The target is a TPM domain-containing protein from Verrucomicrobiota: MSVFSSSPKIDHATVVAAIAAAEQRTSGEIRVVVAKDKVADPVVAAKAHFERLGMTATIERNGVLIYLAPASRAFAVIGDTAIHEKCGESFWKLTAAAMELRFKQGEFTDGLVLGIEKAAAVLAENFPRQPDDRDELPNTVEEA

The starting binder is an antibody Fv: VH: QVQLQESGPGLVAPSQSLSITCTVSGFSLTSANINWVRQPPGKGLEWLGMIYSIGYTIYNSALKSRLSISKDNSKSQVFLKMNSLHTDDTARYYCARELGLESFYWGQGTTLTVSS VL: DIVLTQSPASLSASVGETVTITCRASGNIDNWLAWYQQKQGKSPQLLVYYANKLADGVPSRFSGSGSGTQYSLKINSLQPEDFGSYYCQHDFVYPYTFGGGTKLEIK

The predicted pose of the binder on its target:
């Protein structure tokens, strides 16, 4: 109702559905964290959440975290070691730039879906889902 | 054997509405995204919008007020609806599958003529 | 919106020649660039995706290259079946857009 909500307008159900659909295509795990408060360094905060969520504990080391800090007008995309080895660093920088264009317009759900789809495309190419794969991590989207 | 087949009315009067159906086979609509593109006679290609496998839609902002994309996963059908047609909407309309890094696999297209 | 400027708009070449078609983007599209071939009266067919990946069934005489804002499609040793129109397209950000096309005529 109000356009002056204290939090960004993110359609959680859509983002959860996008992650679930993406994870059916790849063995990689995708997680989203939305910060409630300002952060000094979004990359440092994202790495701390990456570790806190146990994303380094995946067998294939192919987890991806999208960290969004709307109050700081900042975000970061973090991939584990196997992803860096297969995909290179420029992919993540430029995927983040594509998401940023939507975030700057206040279109957070559009930006997150775009980022998840691009990550999924690269993950599916390099780490295709096996028939017996299981979700190794809890919670797909959280606010911190 | 991925296949997409568009079907529509062919000829429509100005100010009327368009409904085009894309029927797919060889893949599930729950595992792929579907894009809509049009091509006026003798001209280039214009992206109209898309529906994600999860049902989320994105529209070309230039046409957003007149467009609606929806689907029925169980019937393997995607629907393009456009209101308030103009003669400039005369074009061949395509649906296309998008999956992963791969760009579009196109349907055969269906021609819409908007004329009184 | 990202504008794709394609050149040349038309091109005539002989069988056996090598040709290059270029696509310039108004902003960085991070290799999210595809090339399509469209024969008259037919739907477009994918040749190259993600700037340099050849689609299944496409002859190896086709290749894509480039990065950032500059991309190219190269056709080695042209064959009679290669005539038609060629389009670049990006799917980096919304809206997705296409280049204006290149009409290739074989002499």
């Amino acid at each position: 109702m109000s356009v002056f909500s204290s939090s960004p307008k993110i359609d959680h159900a859509t983002v959860v559905a996008a992650i679930a659909a993406a994870e059916q295509r790849t063995s990689g795990e995708i997680r989203v964290v939305v910060a409630k408060d300002k952060v000094a360094d979004p990359v440092v905060a994202a790495k701390a959440h990456f570790e806190r969520l146990g994303m380094t504990a995946t067998i294939e080391r192919n987890g991806v975290l999208i960290y969004l800090a709307p109050a700081s007008r900042a975000f970061a995309v973090i991939g584990d070691t196997a992803i860096h080895e297969k995909c290179g660093e420029s992919f993540w920088k430029l995927t983040a730039a594509a998401m940023e264009l939507r975030f700057k317009q206040g279109e957070f759900t559009d930006g997150l879906v775009l980022g998840i789809e691009k990550a999924a495309a690269v993950l599916a190419e390099n780490f295709p889902r096996q028939p017996d794969d299981r979700d190794e991590l809890p919670n797909t989207v959280e606010e911190a | 054997q991925v296949q997409l087949q568009e079907s529509g009315p062919g000829l429509v009067a100005p100010s009327q509405s368009l409904s085009i159906t894309c029927t797919v086979s060889g893949f599930s609509l729950t595992s792929a995204n579907i894009n809509w593109v049009r091509q006026p006679p003798g001209k280039g290609l214009e992206w109209l919008g898309m529906i994600y496998s999860i049902g989320y839609t994105i529209y070309n902002s230039a046409l957003k007020s007149r467009l609606s994309i929806s689907k029925d996963n169980s019937k393997s059908q995607v629907f393009l609806k456009m209101n308030s047609l103009h003669t400039d909407d005369t074009a061949r309309y395509y649906c296309a599958r998008e999956l992963g890094l791969e760009s579009f696999y196109w349907g055969q297209g269906t021609t819409l003529t908007v004329s009184s | 919106d990202i504008v794709l400027t394609q050149s040349p708009a038309s091109l005539s070449a002989s069988v056996g020649e090598t040709v290059t078609i270029t696509c310039r983007a108004s902003g960085n599209i991070d290799n999210w660039l595809a090339w399509y071939q469209q024969k008259q009266g037919k739907s477009p067919q994918l040749l190259v995706y993600y700037a340099n990946k050849l689609a299944d069934g496409v002859p190896s005489r086709f290749s894509g290259s480039g990065s950032g804002t500059q991309y190219s499609l190269k056709i080695n040793s042209l064959q009679p079946e290669d005539f038609g129109s060629y389009y670049c397209q990006h799917d980096f950000v919304y809206p997705y857009t296409f280049g204006g096309g290149t009409k290739l005529e074989i002499k």

The site is mostly helical, with a hydrophobic surface (Ala17, Ala18, Leu94, Ala98, Leu101, Val113, Leu114, Ala121) set among charged residues such as Asp110, Glu117, Lys118 and Glu125. H: and L: mark the binder's heavy and light chains, target residues have no prefix, and numbering is sequential along each chain. All structures and effects on binding here are computed, not measured. Each mutant is made from and compared with the reference, the best design so far.

H:Tyr52Phe with H:Ile54Asn is predicted to bind far worse than the start. In CDR-H2, H:Tyr52 lies against Val113 and Glu117, and H:Ile54 covers Ala17 and Ala18. The mutant cannot be placed reliably on the target. Losing the hydroxyl or putting an amide against the alanine methyls could each be responsible.

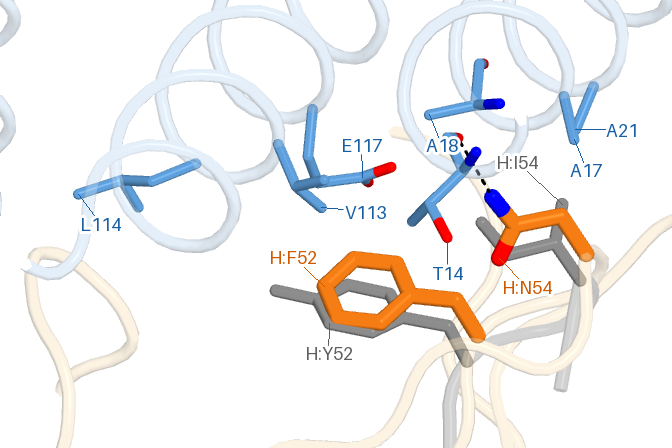
H:Ile54Asn and H:Tyr52Phe near Ala17, Ala18, Val113 and Glu117, with old side chains gray, new ones orange and target residues blue. Here and below, any dashes link polar atoms that lie close in one sampled model; only those that persist from model to model count as bonds in the text.

H:Tyr56Lys with H:Thr57Pro ranks higher and becomes the reference. H:Tyr56 touches Thr14, Thr109 and Val113 and hydrogen-bonds to Asp110, whereas the lysine engages only Asp110, through a salt bridge. L:Tyr94 also loses contact with Arg102. The charge pair may compensate, or the proline may stiffen CDR-H2, although neither residue at H:57 steadily touches the target.

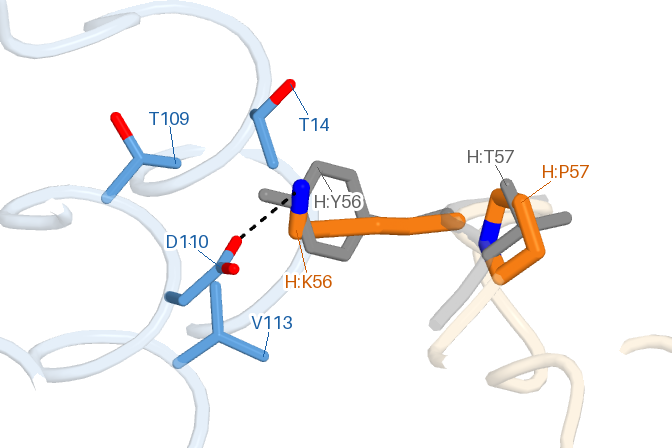
H:Tyr56Lys and H:Thr57Pro with Thr14, Thr109, Asp110 and Val113.

With H:Tyr52Glu and L:Asp30Thr, computed binding drops sharply. The old side chains meet Val113 and Glu117 (H:Tyr52) and Leu94 (L:Asp30), and no dependable pose shows what the new ones do. Replacing a ring with a carboxylate beside Glu117 plausibly costs packing and adds repulsion, but the threonine's share is unknown.

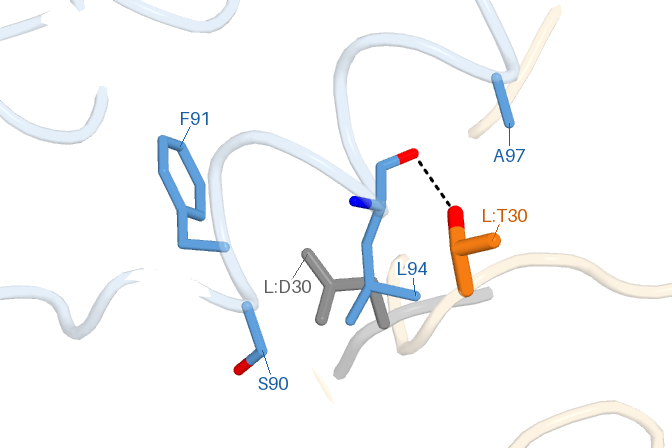
L:Asp30Thr beside Phe91, Leu94 and Ala97.

H:Ile54Asn plus L:Trp32Tyr is predicted to impair binding severely. In the reference, the isoleucine covers Ala17 and Ala18, while the CDR-L1 tryptophan rests on Lys118 and Ala121. The mutant's placement is uncertain, but both replacements offer less nonpolar surface, which probably suits these alanine-containing patches poorly.

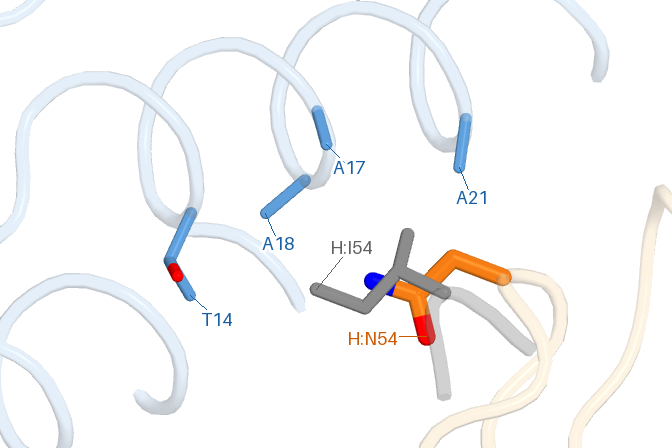
H:Ile54Asn facing Thr14, Ala17, Ala18 and Ala21.

The combination of H:Leu99Gly, L:Phe92Ile and L:Val93Ala ranks far lower. In CDR-L3, L:Phe92 sits on Leu94 and Ala98 with its backbone hydrogen-bonded to Lys118, and L:Val93 meets Ala98 and Leu101. H:Leu99 only grazes Arg25. Shrinking all three may leave the hydrophobic surface poorly covered, though the model finds no convincing complex to check this against.

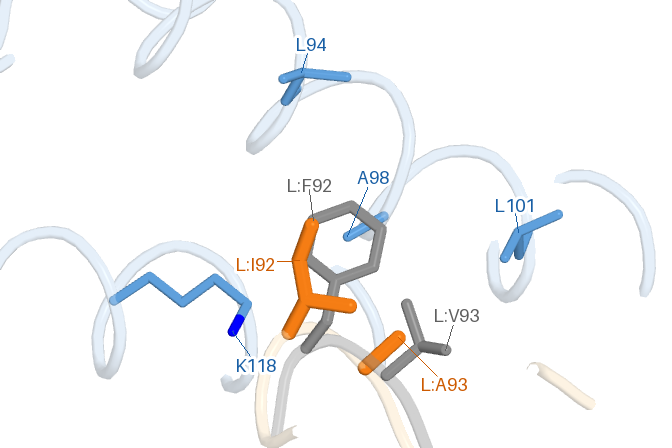
L:Phe92Ile and L:Val93Ala laid onto the reference pose, with Leu94, Ala98, Leu101 and Lys118.

H:Asn33Gln, H:Ile58Val and L:Asn28Val together are predicted to bind much worse. H:Asn33 hydrogen-bonds to Glu117, H:Ile58 brushes Asp110, and L:Asn28 leans on Leu94. Glutamine keeps the amide, but its extra methylene could misalign the hydrogen bond. With three mutations and an unresolved binding mode, that remains a guess.

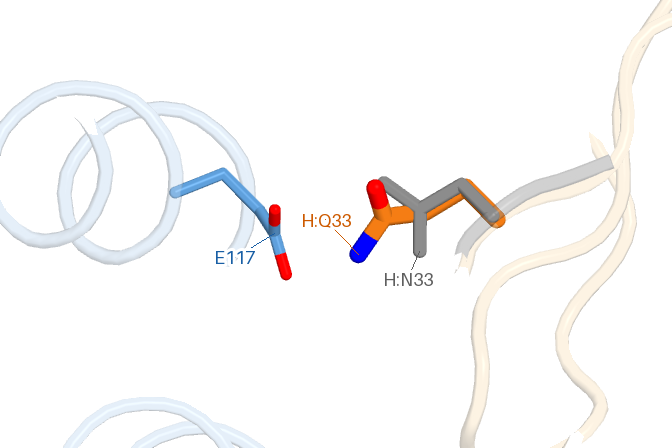
H:Asn33Gln laid onto the reference pose, next to Glu117.

Computed binding goes far down for H:Ile58Arg with L:Lys53Asn. Both original residues make only glancing contacts, H:Ile58 with Asp110 and L:Lys53 with Glu125, and the mutant has no reliable pose. Arginine near an acid looks attractive on paper, while asparagine gives up a charge near Glu125. Such light contacts do not explain so large a loss.

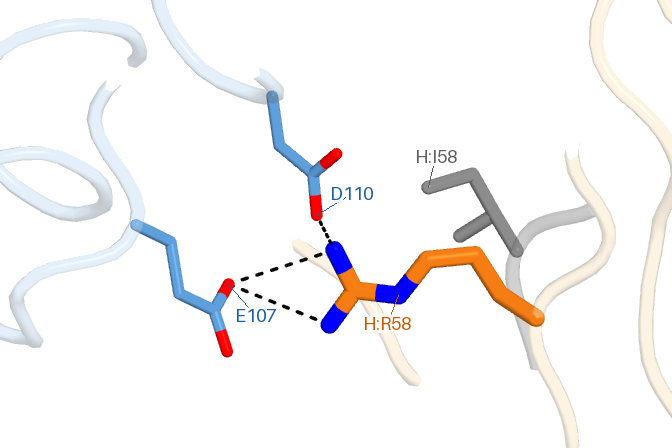
H:Ile58Arg with Glu107 and Asp110.

Pairing H:Ser31Tyr with H:Tyr52Phe gives a mutant that ranks far below the reference. H:Ser31 just reaches Arg25, so a bulky ring there might crowd the edge of the site. H:Tyr52Phe again removes a hydroxyl from the ring lying on Val113 and Glu117, and again the pose is uncertain. The recurrence suggests that tyrosine matters at H:52, although it is never replaced alone.

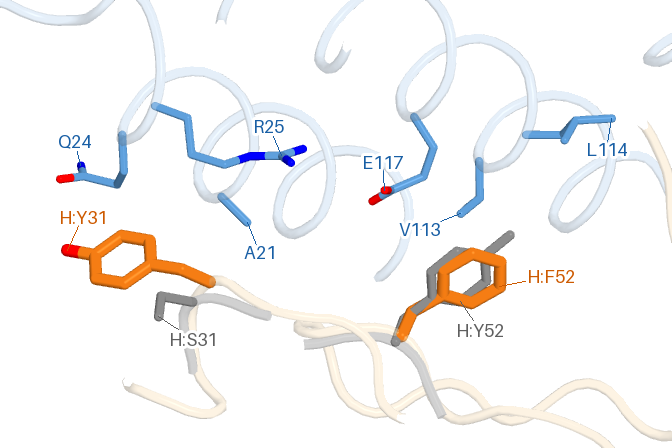
H:Tyr52Phe and H:Ser31Tyr with Gln24, Arg25, Val113 and Glu117.

H:Lys56Tyr, L:Asp91Asn and L:Val93Ala are predicted to improve binding, and this mutant, still carrying H:Pro57, becomes the reference. The restored tyrosine exchanges the Asp110 salt bridge for a hydrogen bond and regains Thr14 and Thr109. L:Asn91 keeps the backbone hydrogen bond to Lys118, which needs no side-chain charge, and L:Ala93 keeps Ala98 but no longer reaches Leu101.

Elsewhere, H:Ile58 settles against Asp110, the framework residue H:Lys64 forms a salt bridge with Glu107, and L:Tyr94 recovers Arg102, while H:Asn33 loses its bond to Glu117. The gain may reflect a small reseating of the Fv. Since alanine is tolerated at L:93 here, the earlier loss involving it more likely comes from H:Leu99Gly or L:Phe92Ile.

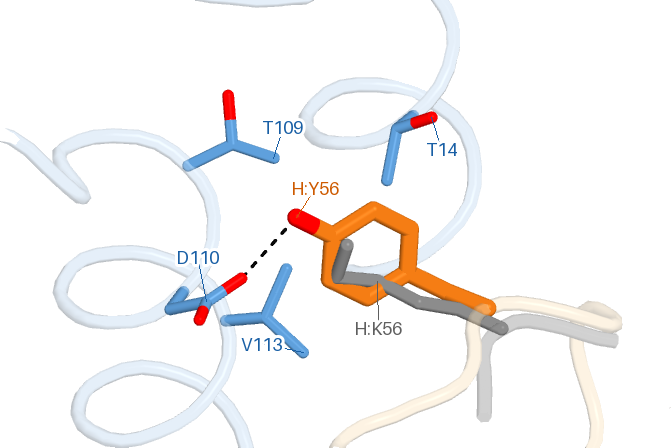
H:Lys56Tyr among Thr14, Thr109, Asp110 and Val113.

With H:Tyr56Phe, H:Leu101Ile and L:Asn28Lys, the Fv is predicted to bind far worse. Phenylalanine keeps the packing against Thr14, Thr109 and Asp110 but cannot make the hydrogen bond. L:Lys28 loses the asparagine's contact with Leu94. H:Ile101 retains Ala121 and Glu125 and adds Val122, and L:Phe92 picks up Ala97, so extra contacts alone are a poor guide. The missing hydroxyl and the lost Leu94 contact are both reasonable suspects.

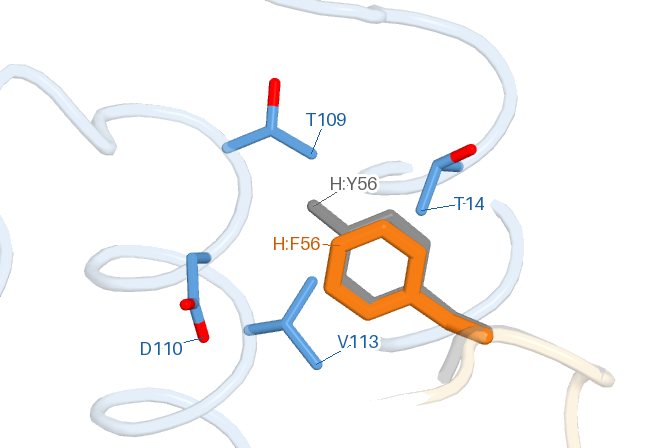
H:Tyr56Phe beside Thr14, Thr109, Asp110 and Val113.

H:Glu98Lys with L:Lys53Arg leaves computed binding about the same, so neither is carried forward. H:98 has no lasting target contact with either charge. L:Lys53, in CDR-L2, forms a salt bridge with Glu125 in this reference, and arginine preserves it, suggesting that either cation will serve.

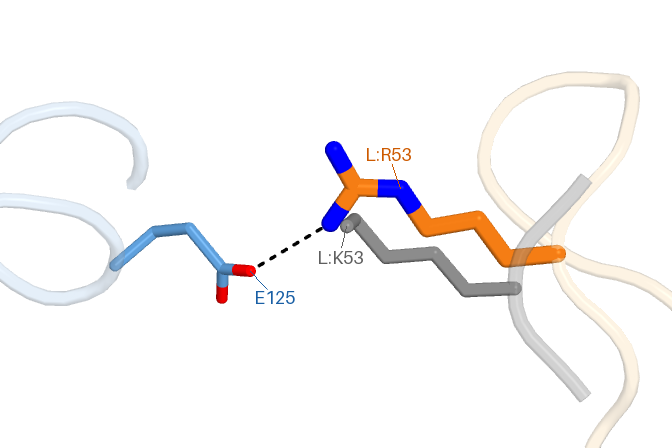
L:Lys53Arg opposite Glu125.

A mutant carrying H:Tyr56Ser, L:Asn28His and L:Lys53Asn ranks much lower. No trustworthy pose emerges, so the old contacts are the only guide. Serine has a hydroxyl but is probably too short to reach Asp110 as tyrosine and lysine do. Asparagine cannot keep the salt bridge to Glu125, and histidine may fit differently against Leu94.

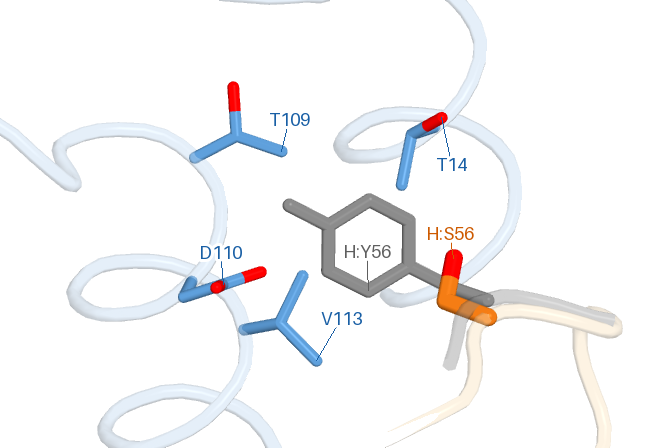
H:Tyr56Ser with Thr14, Thr109, Asp110 and Val113.

H:Ile54Thr and H:Leu101Glu are predicted to impair binding greatly. Here H:Ile54 covers Thr14, Ala17 and Ala18, and H:Leu101 in CDR-H3 lies on Ala121 and Glu125. The new arrangement is uncertain, but both mutations make a packing side chain more polar, and the glutamate would likely be repelled by Glu125.

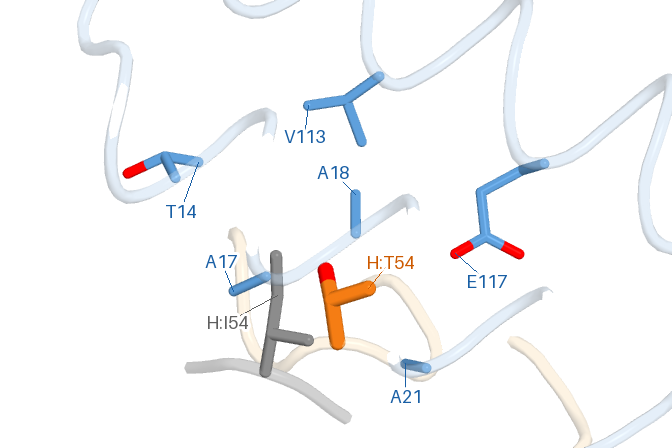
H:Ile54Thr near Thr14, Ala17, Ala18 and Ala21.

For H:Ala32Tyr with L:Ile29Val, computed binding goes up, and both enter the reference. Neither position holds a contact with the target before or after. Elsewhere, H:Leu99 now rests against Arg25, while L:Asn91 loses its backbone hydrogen bond to Lys118. The mutations may adjust how the loops sit, but the contacts do not clearly account for the gain.

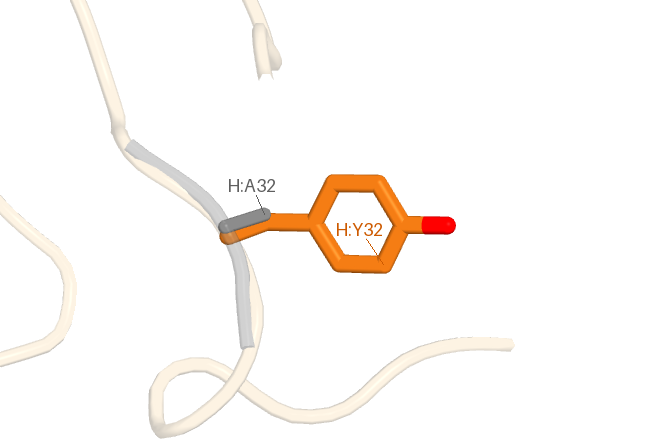
H:Ala32Tyr, with no target residue close enough to be drawn.

H:Gly100Tyr combined with L:Tyr94Gly ranks far lower. H:Gly100 skims Arg25 and Ala121, where there may be no room for a ring, while L:Tyr94 lies against Arg102 and Leu114, packing that glycine cannot supply. Either could upset the fit, and the mutant has no well-defined pose to tell them apart.

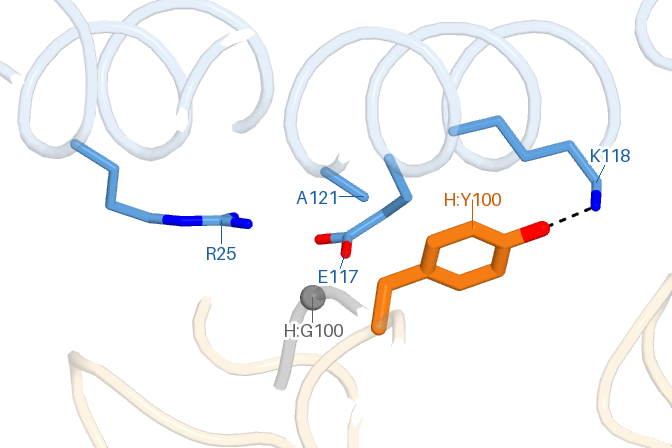
H:Gly100Tyr with Arg25, Glu117, Lys118 and Ala121.

H:Leu99Asp with L:Asp30Arg is predicted to bind much worse. In the reference, H:Leu99 contacts Arg25 and L:Asp30 contacts Leu94. Aspartate might be expected to pair with Arg25, but no credible complex results. Leucine's nonpolar bulk may be worth more than the charge, or the long arginine may fit badly beside Leu94.

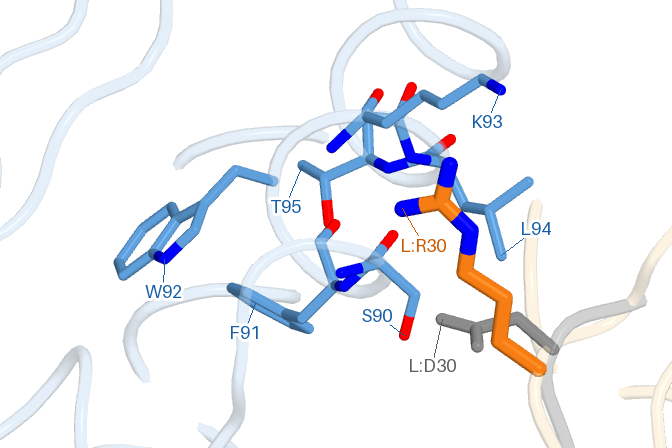
L:Asp30Arg laid onto the reference pose, near Phe91, Lys93 and Leu94.

The best design overall carries H:Ala32Tyr, H:Thr57Pro, L:Ile29Val, L:Asp91Asn and L:Val93Ala, with H:56 back to tyrosine. It has a confidently modelled interface and is predicted to bind far better than the start: VH: QVQLQESGPGLVAPSQSLSITCTVSGFSLTSYNINWVRQPPGKGLEWLGMIYSIGYPIYNSALKSRLSISKDNSKSQVFLKMNSLHTDDTARYYCARELGLESFYWGQGTTLTVSS VL: DIVLTQSPASLSASVGETVTITCRASGNVDNWLAWYQQKQGKSPQLLVYYANKLADGVPSRFSGSGSGTQYSLKINSLQPEDFGSYYCQHNFAYPYTFGGGTKLEIK

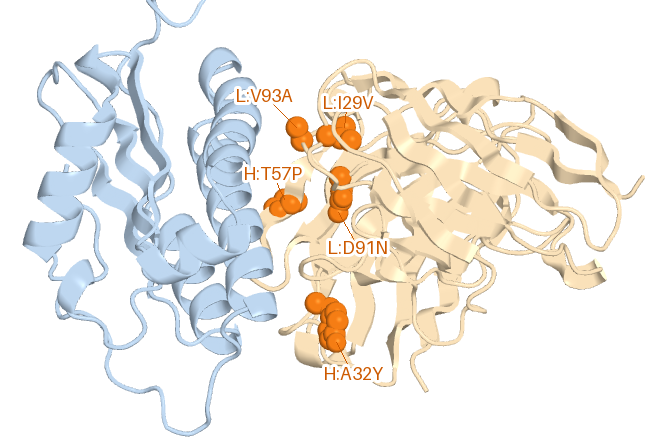
The final complex, with the target pale blue, the binder pale orange and side chains that differ from the start as orange spheres.

For this target, the predictions favor tyrosine at H:52 over Val113 and Glu117, isoleucine at H:54 over Ala17 and Ala18, and a long hydrogen-bond donor at H:56 for Asp110, with tyrosine also covering Thr14 and Thr109. They favor leucines at H:99 and H:101, and aromatics at L:32, L:92 and L:94 against Lys118, Leu94 and Leu114 respectively. Positive charges at H:64 and L:53 can pair with Glu107 and Glu125.

The predicted gains come with the main packing surface largely kept and neighboring loop positions adjusted. Avoid shrinking the large packing residues or making them polar, placing acids beside Glu117 or Glu125, and assuming that a nearby opposite charge will help. Every mutant combines mutations, so these preferences for single positions remain inferences.